# A nanobody against a HIRAN domain protein

The target is a HIRAN domain-containing protein from Pelagibacterium luteolum, possibly just one domain of it: MAFAAGGAAPAFASTVRSARSWEMATYVCNTDNCALPPVAGANLTLSPDPSRAYDTQSVLLEHNGQKLGYLPRHIGHLVSGMLSLGIPIEAQVRRVRTAPRLKIDIALKASA

The starting binder is a 112-residue nanobody: EVQLVESGGGLVQAGGSLRLSCVASGISSLSEFMAWYRQPPGNERDWVATIWGRRTFYADSVKGRFTVSRDNAKNTLYLQMNSLEPEDTATYYCWDVIAQIWGQGTLVTVSS

Co-folded model of the target and the binder:
Amino acid sequence: MAFAAGGAAPAFASTVRSARSWEMATYVCNTDNCALPPVAGANLTLSPDPSRAYDTQSVLLEHNGQKLGYLPRHIGHLVSGMLSLGIPIEAQVRRVRTAPRLKIDIALKASA
Amino acid sequence: EVQLVESGGGLVQAGGSLRLSCVASGISSLSEFMAWYRQPPGNERDWVATIWGRRTFYADSVKGRFTVSRDNAKNTLYLQMNSLEPEDTATYYCWDVIAQIWGQGTLVTVSS
């Protein structure tokens, strides 16, 4: 469902109103300044970061007030646009690998 | 096996219009969540417009000039581009947000 629309949107009452959920697997970019990796299951804060001169539509990811990194450019642009329209988006850590370098896999979820 | 193929690009004078098409093959219907991106020469790929169900979102630079739409009977996503400017010159890509599949792109050149 998260990676393919359709099939599970049958004639249940909410289907006609199109209150669809969306989920996407992605990862955190630019983790060089992350001193304390999060754990799987952690909820992350998404913040548009227009102050980033080379990418004013970037989206910053934080955990407990600590900067983790950014969404990949194409996803950050999409998410920034959705956030600006008041669509709430959740981000949750799915997996953290620390070797040979920090990799943080996440899921994005939106519902309206 | 799923492929997205863009078409409709070409050379157009400033102030002109083009309609781009993105046809999905290897799948019975377009994803509910589709987007258009563009890559200007020598630059990174930037978000242009999104369609999610009935909702459409646009980058500020194209708002009011571009319209994203779909024709489910033809399994086709469209981008209507009006009042084109030289800054709209780019390769345009459609992106299936759910499947995370890109098309191969169609070149739009807007001359002064």

Numbering runs sequentially along each chain, without an antibody scheme. Every structure and binding effect described here is computed, and none is measured.

The site spans a helical stretch of the target, including Arg73, His74, His77, Leu78, Met82 and Leu85, and neighbouring strands bearing Arg20, Trp22 and Met24. The starting nanobody meets it with all three binding loops, CDR1 to CDR3, and with framework residues. Each mutant is compared with the parent, the best design up to that point.

## 1. What do tryptophan in place of Glu32 and tyrosine in place of Phe33 do to predicted affinity?

They lower it sharply, and both are dropped. In the parent's CDR1, Glu32 has no lasting target contact, while Phe33 rests on the target's Trp22, Leu78 and Met82. The mutant cannot be placed reliably on the target. An added hydroxyl may suit that greasy patch poorly, or tryptophan may be too bulky, but the pairing leaves the cause open.

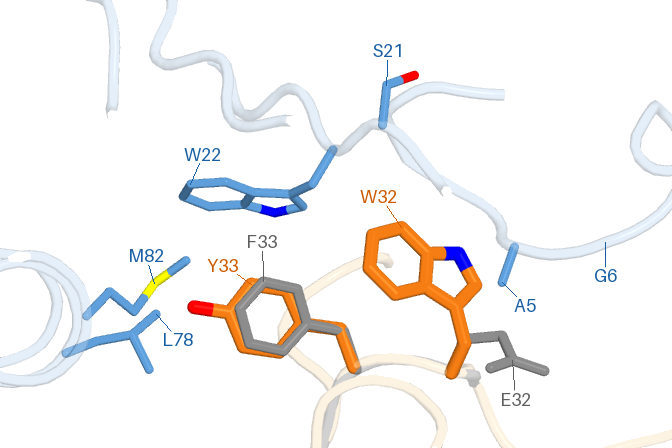
Tryptophan in place of Glu32 and tyrosine in place of Phe33, overlaid on the parent's pose, with old side chains gray, new ones orange and target residues, including Trp22, Leu78 and Met82, blue. These views use one predicted model apiece and draw its polar contacts as dashes; the discussion ignores those that don't recur across predictions.

## 2. With lysine in place of Trp95, is the binder expected to be poorer or better?

Far poorer, by prediction, so the parent stays. Trp95 in CDR3 lies against the target's Met24 and His74, and with lysine no convincing pose emerges. A thin, charged chain probably cannot replace the broad ring.

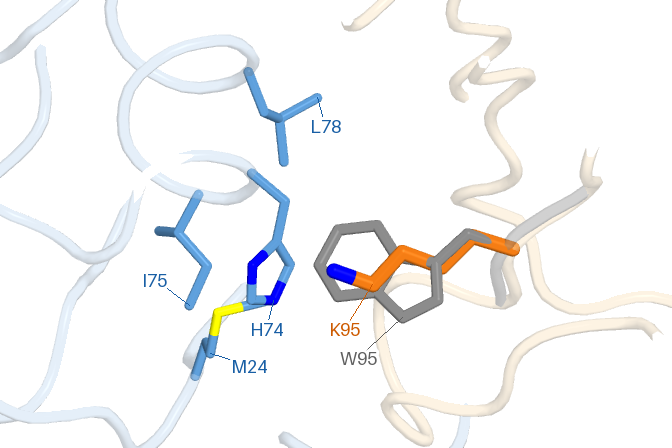
Lysine in place of Trp95, overlaid on the parent's pose, with the target's Met24, His74, Ile75 and Leu78.

## 3. What binding outcome is expected from aspartate in place of Glu32?

Binding is likely improved, and this mutant becomes the parent. Glutamate makes no steady contact from this CDR1 position, whereas aspartate forms a salt bridge with the target's Arg20. The charge is the same, so the shorter side chain presumably holds it in a better spot.

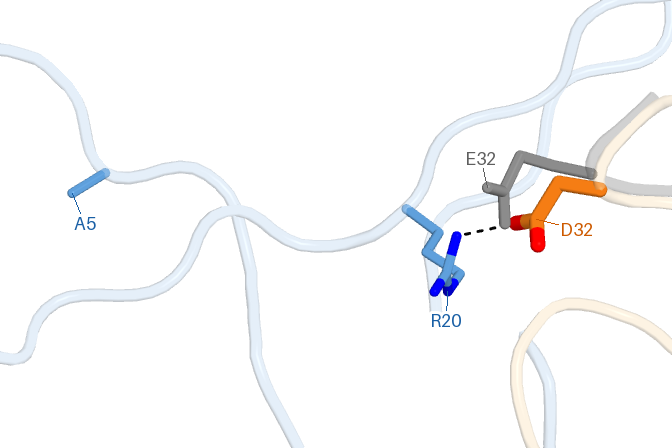
Aspartate in place of Glu32, with the target's Ala5 and Arg20.

## 4. Does glycine in place of Ser28 leave predicted binding intact?

Yes, essentially untouched, and the swap is not kept. Neither residue holds a contact with the target from this part of CDR1, so the serine hydroxyl seems to contribute little.

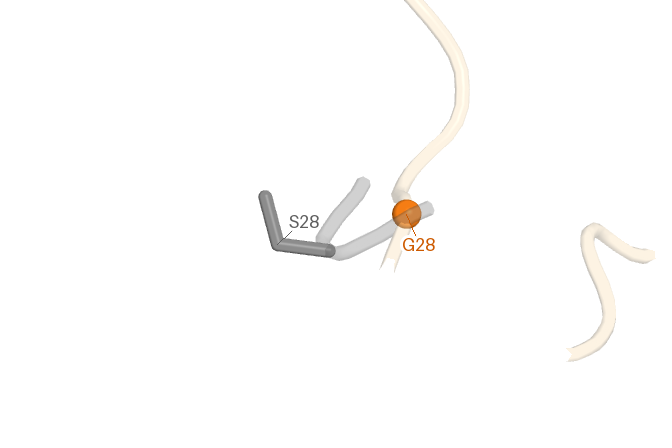
Glycine in place of Ser28, with no target residue near enough to draw.

## 5. Does the mutant with asparagine in place of Arg55 outperform the parent?

No, its predicted binding is on par, and arginine stays. Arg55 in CDR2 leans on the target's Ile87, while the shorter asparagine only grazes Ile87 and Ala112. The binder's Phe57 picks up the target's Leu78. The positive charge appears dispensable here.

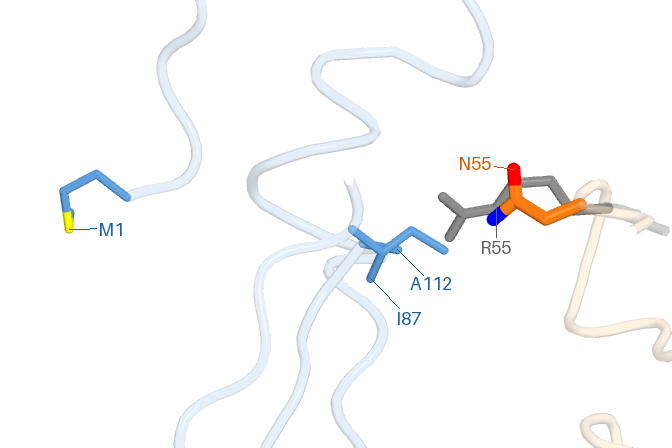
Asparagine in place of Arg55, with the target's Met1, Ile87 and Ala112.

## 6. Does arginine in place of Gly53 build on or undermine what the parent does well?

It undermines predicted binding and is dropped. Gly53 in CDR2 just brushes the target's Arg20. The new arginine packs on Arg20 and hydrogen-bonds to the backbone there and at Ala19, but brings two positive charges together.

The binder's Asp32 trades its salt bridge for a hydrogen bond to the Ala19 backbone. Its Trp52 loses contact with Arg20, and its Trp47 loses a backbone hydrogen bond to the target's His77. Repulsion and these losses plausibly outweigh the new bonds.

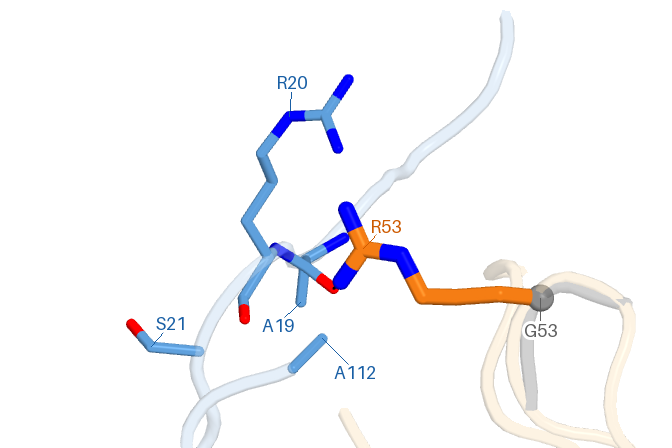
Arginine in place of Gly53, with the parent overlaid on the new pose and the target's Ala19, Arg20, Ser21 and Ala112.

## 7. What does isoleucine in place of Ala59 do to affinity?

Nothing meaningful; predicted affinity holds steady and alanine stays. Alanine in CDR2 scarcely reaches the target's Gln57, while isoleucine packs against it, and the binder's Phe57 gains contact with the target's Leu78. Covering a polar loop residue with a hydrocarbon side chain may simply earn little.

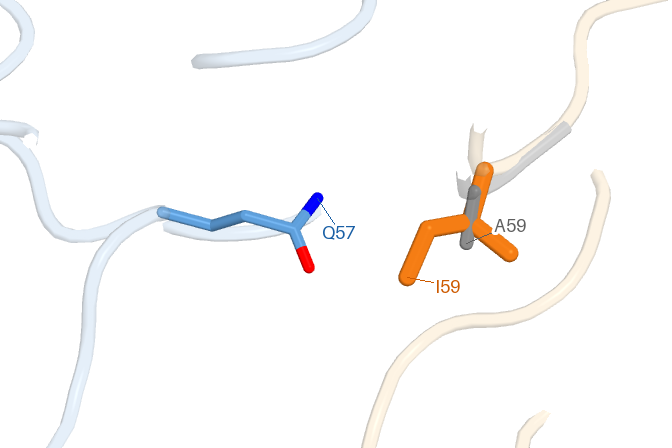
Isoleucine in place of Ala59, with the target's Gln57.

## 8. With aspartate in place of Trp52 and arginine in place of Gln100, is the binder better or poorer?

It is predicted to be much poorer, and neither swap survives. The parent's Trp52, in CDR2, spans the target's Arg20, Ser21, Trp22, Met82, Ile87 and Ala110 through Ala112. Gln100 in CDR3 touches the target's Met24. The mutant has no dependable pose. Trading a widely packed ring for a small acid is the natural suspect, though neither swap is tested alone.

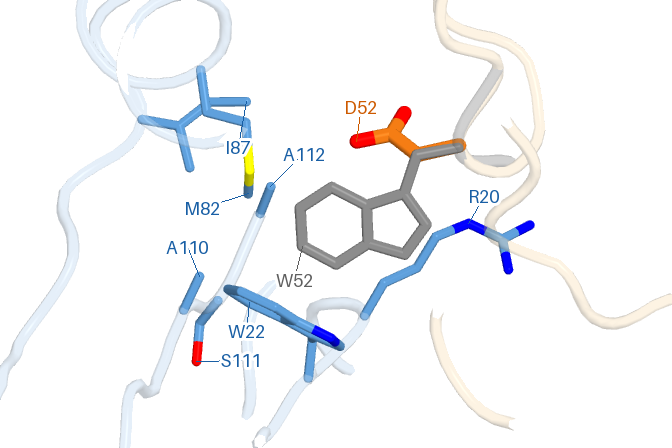
Aspartate in place of Trp52, overlaid on the parent's pose, with target residues including Arg20, Trp22, Met82 and Ile87.

## 9. What is the expected outcome of tyrosine in place of Gly53?

Binding is likely comparable to the parent's, so glycine stays. Tyrosine packs on the target's Val16 and Arg20, which glycine hardly touches. Since a large neutral residue is tolerated, the earlier trouble with arginine probably owes more to charge than to size.

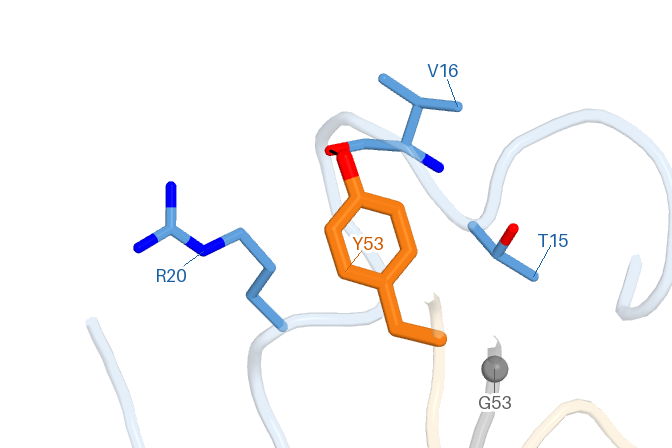
Tyrosine in place of Gly53, with the target's Thr15, Val16 and Arg20.

## 10. Does methionine in place of Phe57 leave binding intact?

Yes, and it improves predicted binding, making this mutant the parent. Phe57 in CDR2 sits on the target's Gly81, Met82 and Leu85, and methionine keeps only the last two. The contacts alone do not explain the gain, though a flexible chain may fit the helix better than a rigid ring.

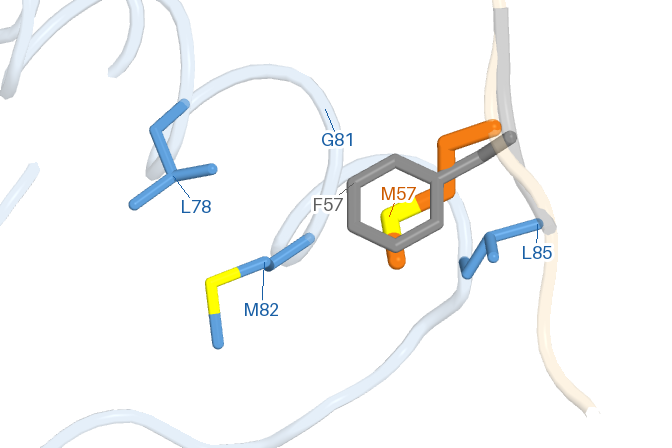
Methionine in place of Phe57, with the target's Leu78, Gly81, Met82 and Leu85.

## 11. Does glycine in place of Ser28 outperform the parent, now that it carries Met57?

No, predicted binding is again level, and serine stays. As before, neither residue engages the target steadily, and the change in CDR2 gives this CDR1 position no evident new role.

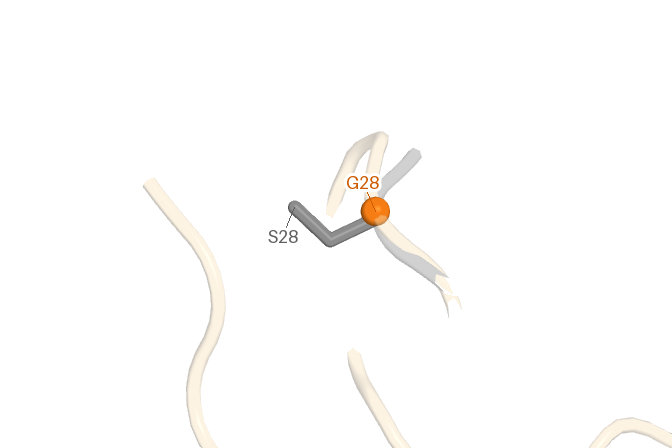
Glycine in place of Ser28, with no target residue within drawing range.

## 12. Does leucine in place of Arg55 undermine the parent's binding or add to it?

Neither; it keeps pace in the prediction and is not adopted. Arginine here packs on the target's Ile87 and Ala112, whereas leucine only skims Leu85 and Ile87. The binder's Met57 gains the target's Gly81, while its Trp52 loses Ile87. With charged, polar and hydrophobic residues all faring alike, position 55 looks permissive.

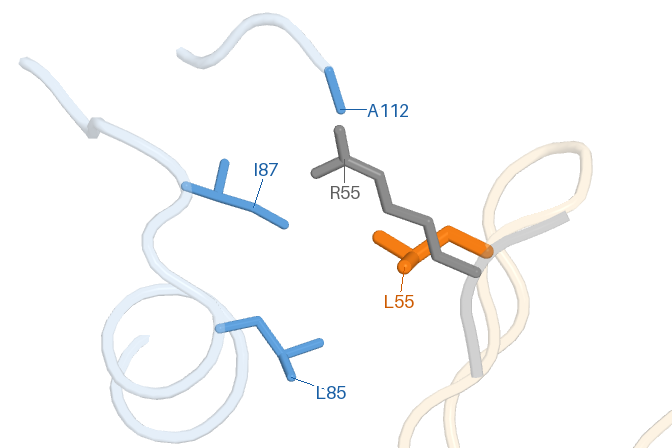
Leucine in place of Arg55, with the target's Leu85, Ile87 and Ala112.

## 13. What does tyrosine in place of Asp32 do to affinity?

It lowers predicted affinity, so aspartate stays. Tyrosine packs on the target's Arg20 and hydrogen-bonds to the Ser21 backbone, but the salt bridge is gone. The binder's Trp52 also loses Arg20 and Ser21, and its Trp47 loses the backbone hydrogen bond to His77. The ring seems both to forfeit the charge pairing and to unsettle other contacts.

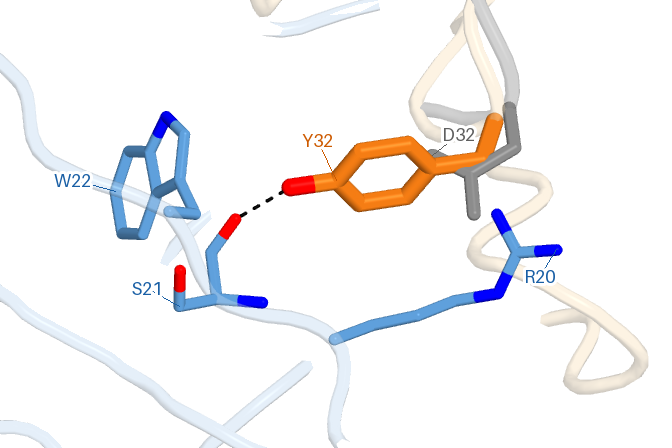
Tyrosine in place of Asp32, with the parent overlaid on the new pose and the target's Arg20, Ser21 and Trp22.

## 14. With arginine in place of Trp95, how does the mutant compare as a binder?

It is computed to be far poorer and is discarded. Tryptophan packs on the target's Met24 and His74, while arginine, like lysine, yields no trustworthy pose. Both results suggest that this spot favors a large uncharged surface over a positive side chain.

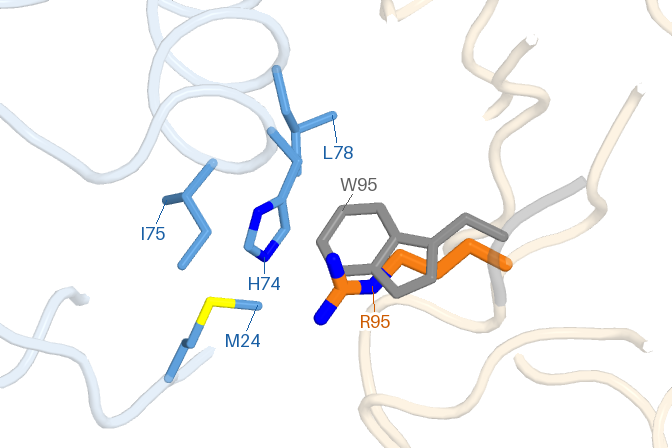
Arginine in place of Trp95, with the target's Met24, His74, Ile75 and Leu78.

## 15. What outcome is expected from alanine in place of Thr50 together with glutamate in place of Gln100?

Binding is likely improved, and both swaps pass into the new parent. Thr50 in CDR2 packs on the target's Leu78. Alanine barely reaches that leucine, but the binder's framework Trp47 now contacts it, perhaps using the freed space. In CDR3, glutamate rests on the target's Met24 just as glutamine does, with no new salt bridge. Neither swap can be credited separately.

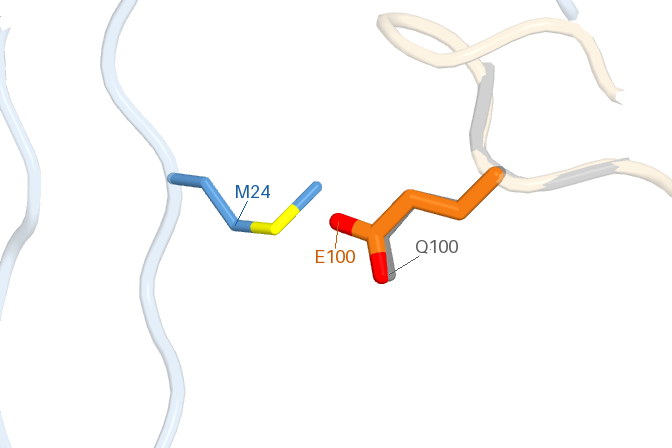
Glutamate in place of Gln100, with the parent overlaid on the new pose and the target's Met24.

## 16. Does phenylalanine in place of Ser29 leave binding intact?

Yes, predicted binding is essentially unchanged, and serine stays. Neither side chain makes a lasting target contact from this CDR1 position, so the ring apparently finds nothing useful to pack against.

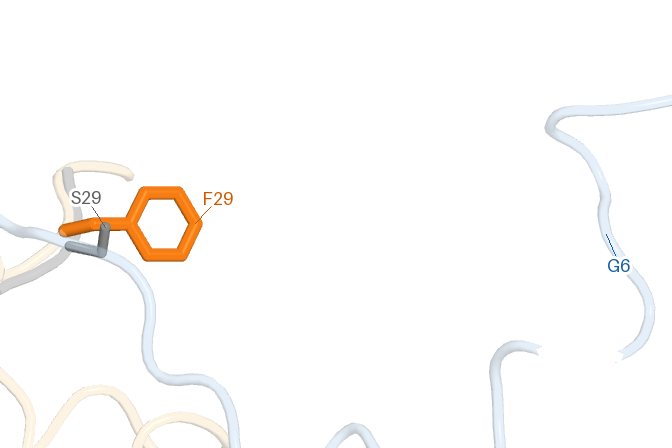
Phenylalanine in place of Ser29, with the target's Gly6.

## What does this target want from a binder?

The best design is mutant 15, which carries Asp32, Ala50, Met57 and Glu100: EVQLVESGGGLVQAGGSLRLSCVASGISSLSDFMAWYRQPPGNERDWVAAIWGRRTMYADSVKGRFTVSRDNAKNTLYLQMNSLEPEDTATYYCWDVIAEIWGQGTLVTVSS

It is predicted to bind far better than the starting nanobody, with a confidently modelled interface.

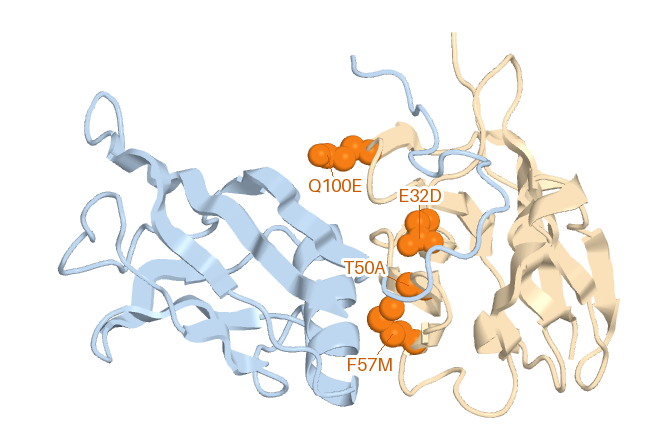
The whole final complex, with the target pale blue, the binder pale orange and side chains that differ from the start as orange spheres.

The predictions favor an aromatic, hydrophobic core. The binder's Trp95 covers the target's Met24 and His74, while its Phe33, Trp52 and Val97 gather around the target's Trp22. Trp95 has the clearest support, since Phe33 and Trp52 are changed only in pairs and Val97 never. Also untested are the framework contacts: Tyr37 and Trp102 on the target's His74, Trp47 along its helix, and Glu44 and Asp46 at its Arg73.

Around that core, the predictions favor a short acid at binder position 32 to pair with the target's Arg20, methionine at 57 against its Met82 and Leu85, and Ala50 with Glu100 as a pair. They disfavor positive side chains at 53 and 95, tyrosine at 32, and the two double swaps that replace Phe33 or Trp52. The swaps tried at 28, 29, 55 and 59 make little predicted difference, and added contacts alone are no guarantee of a gain.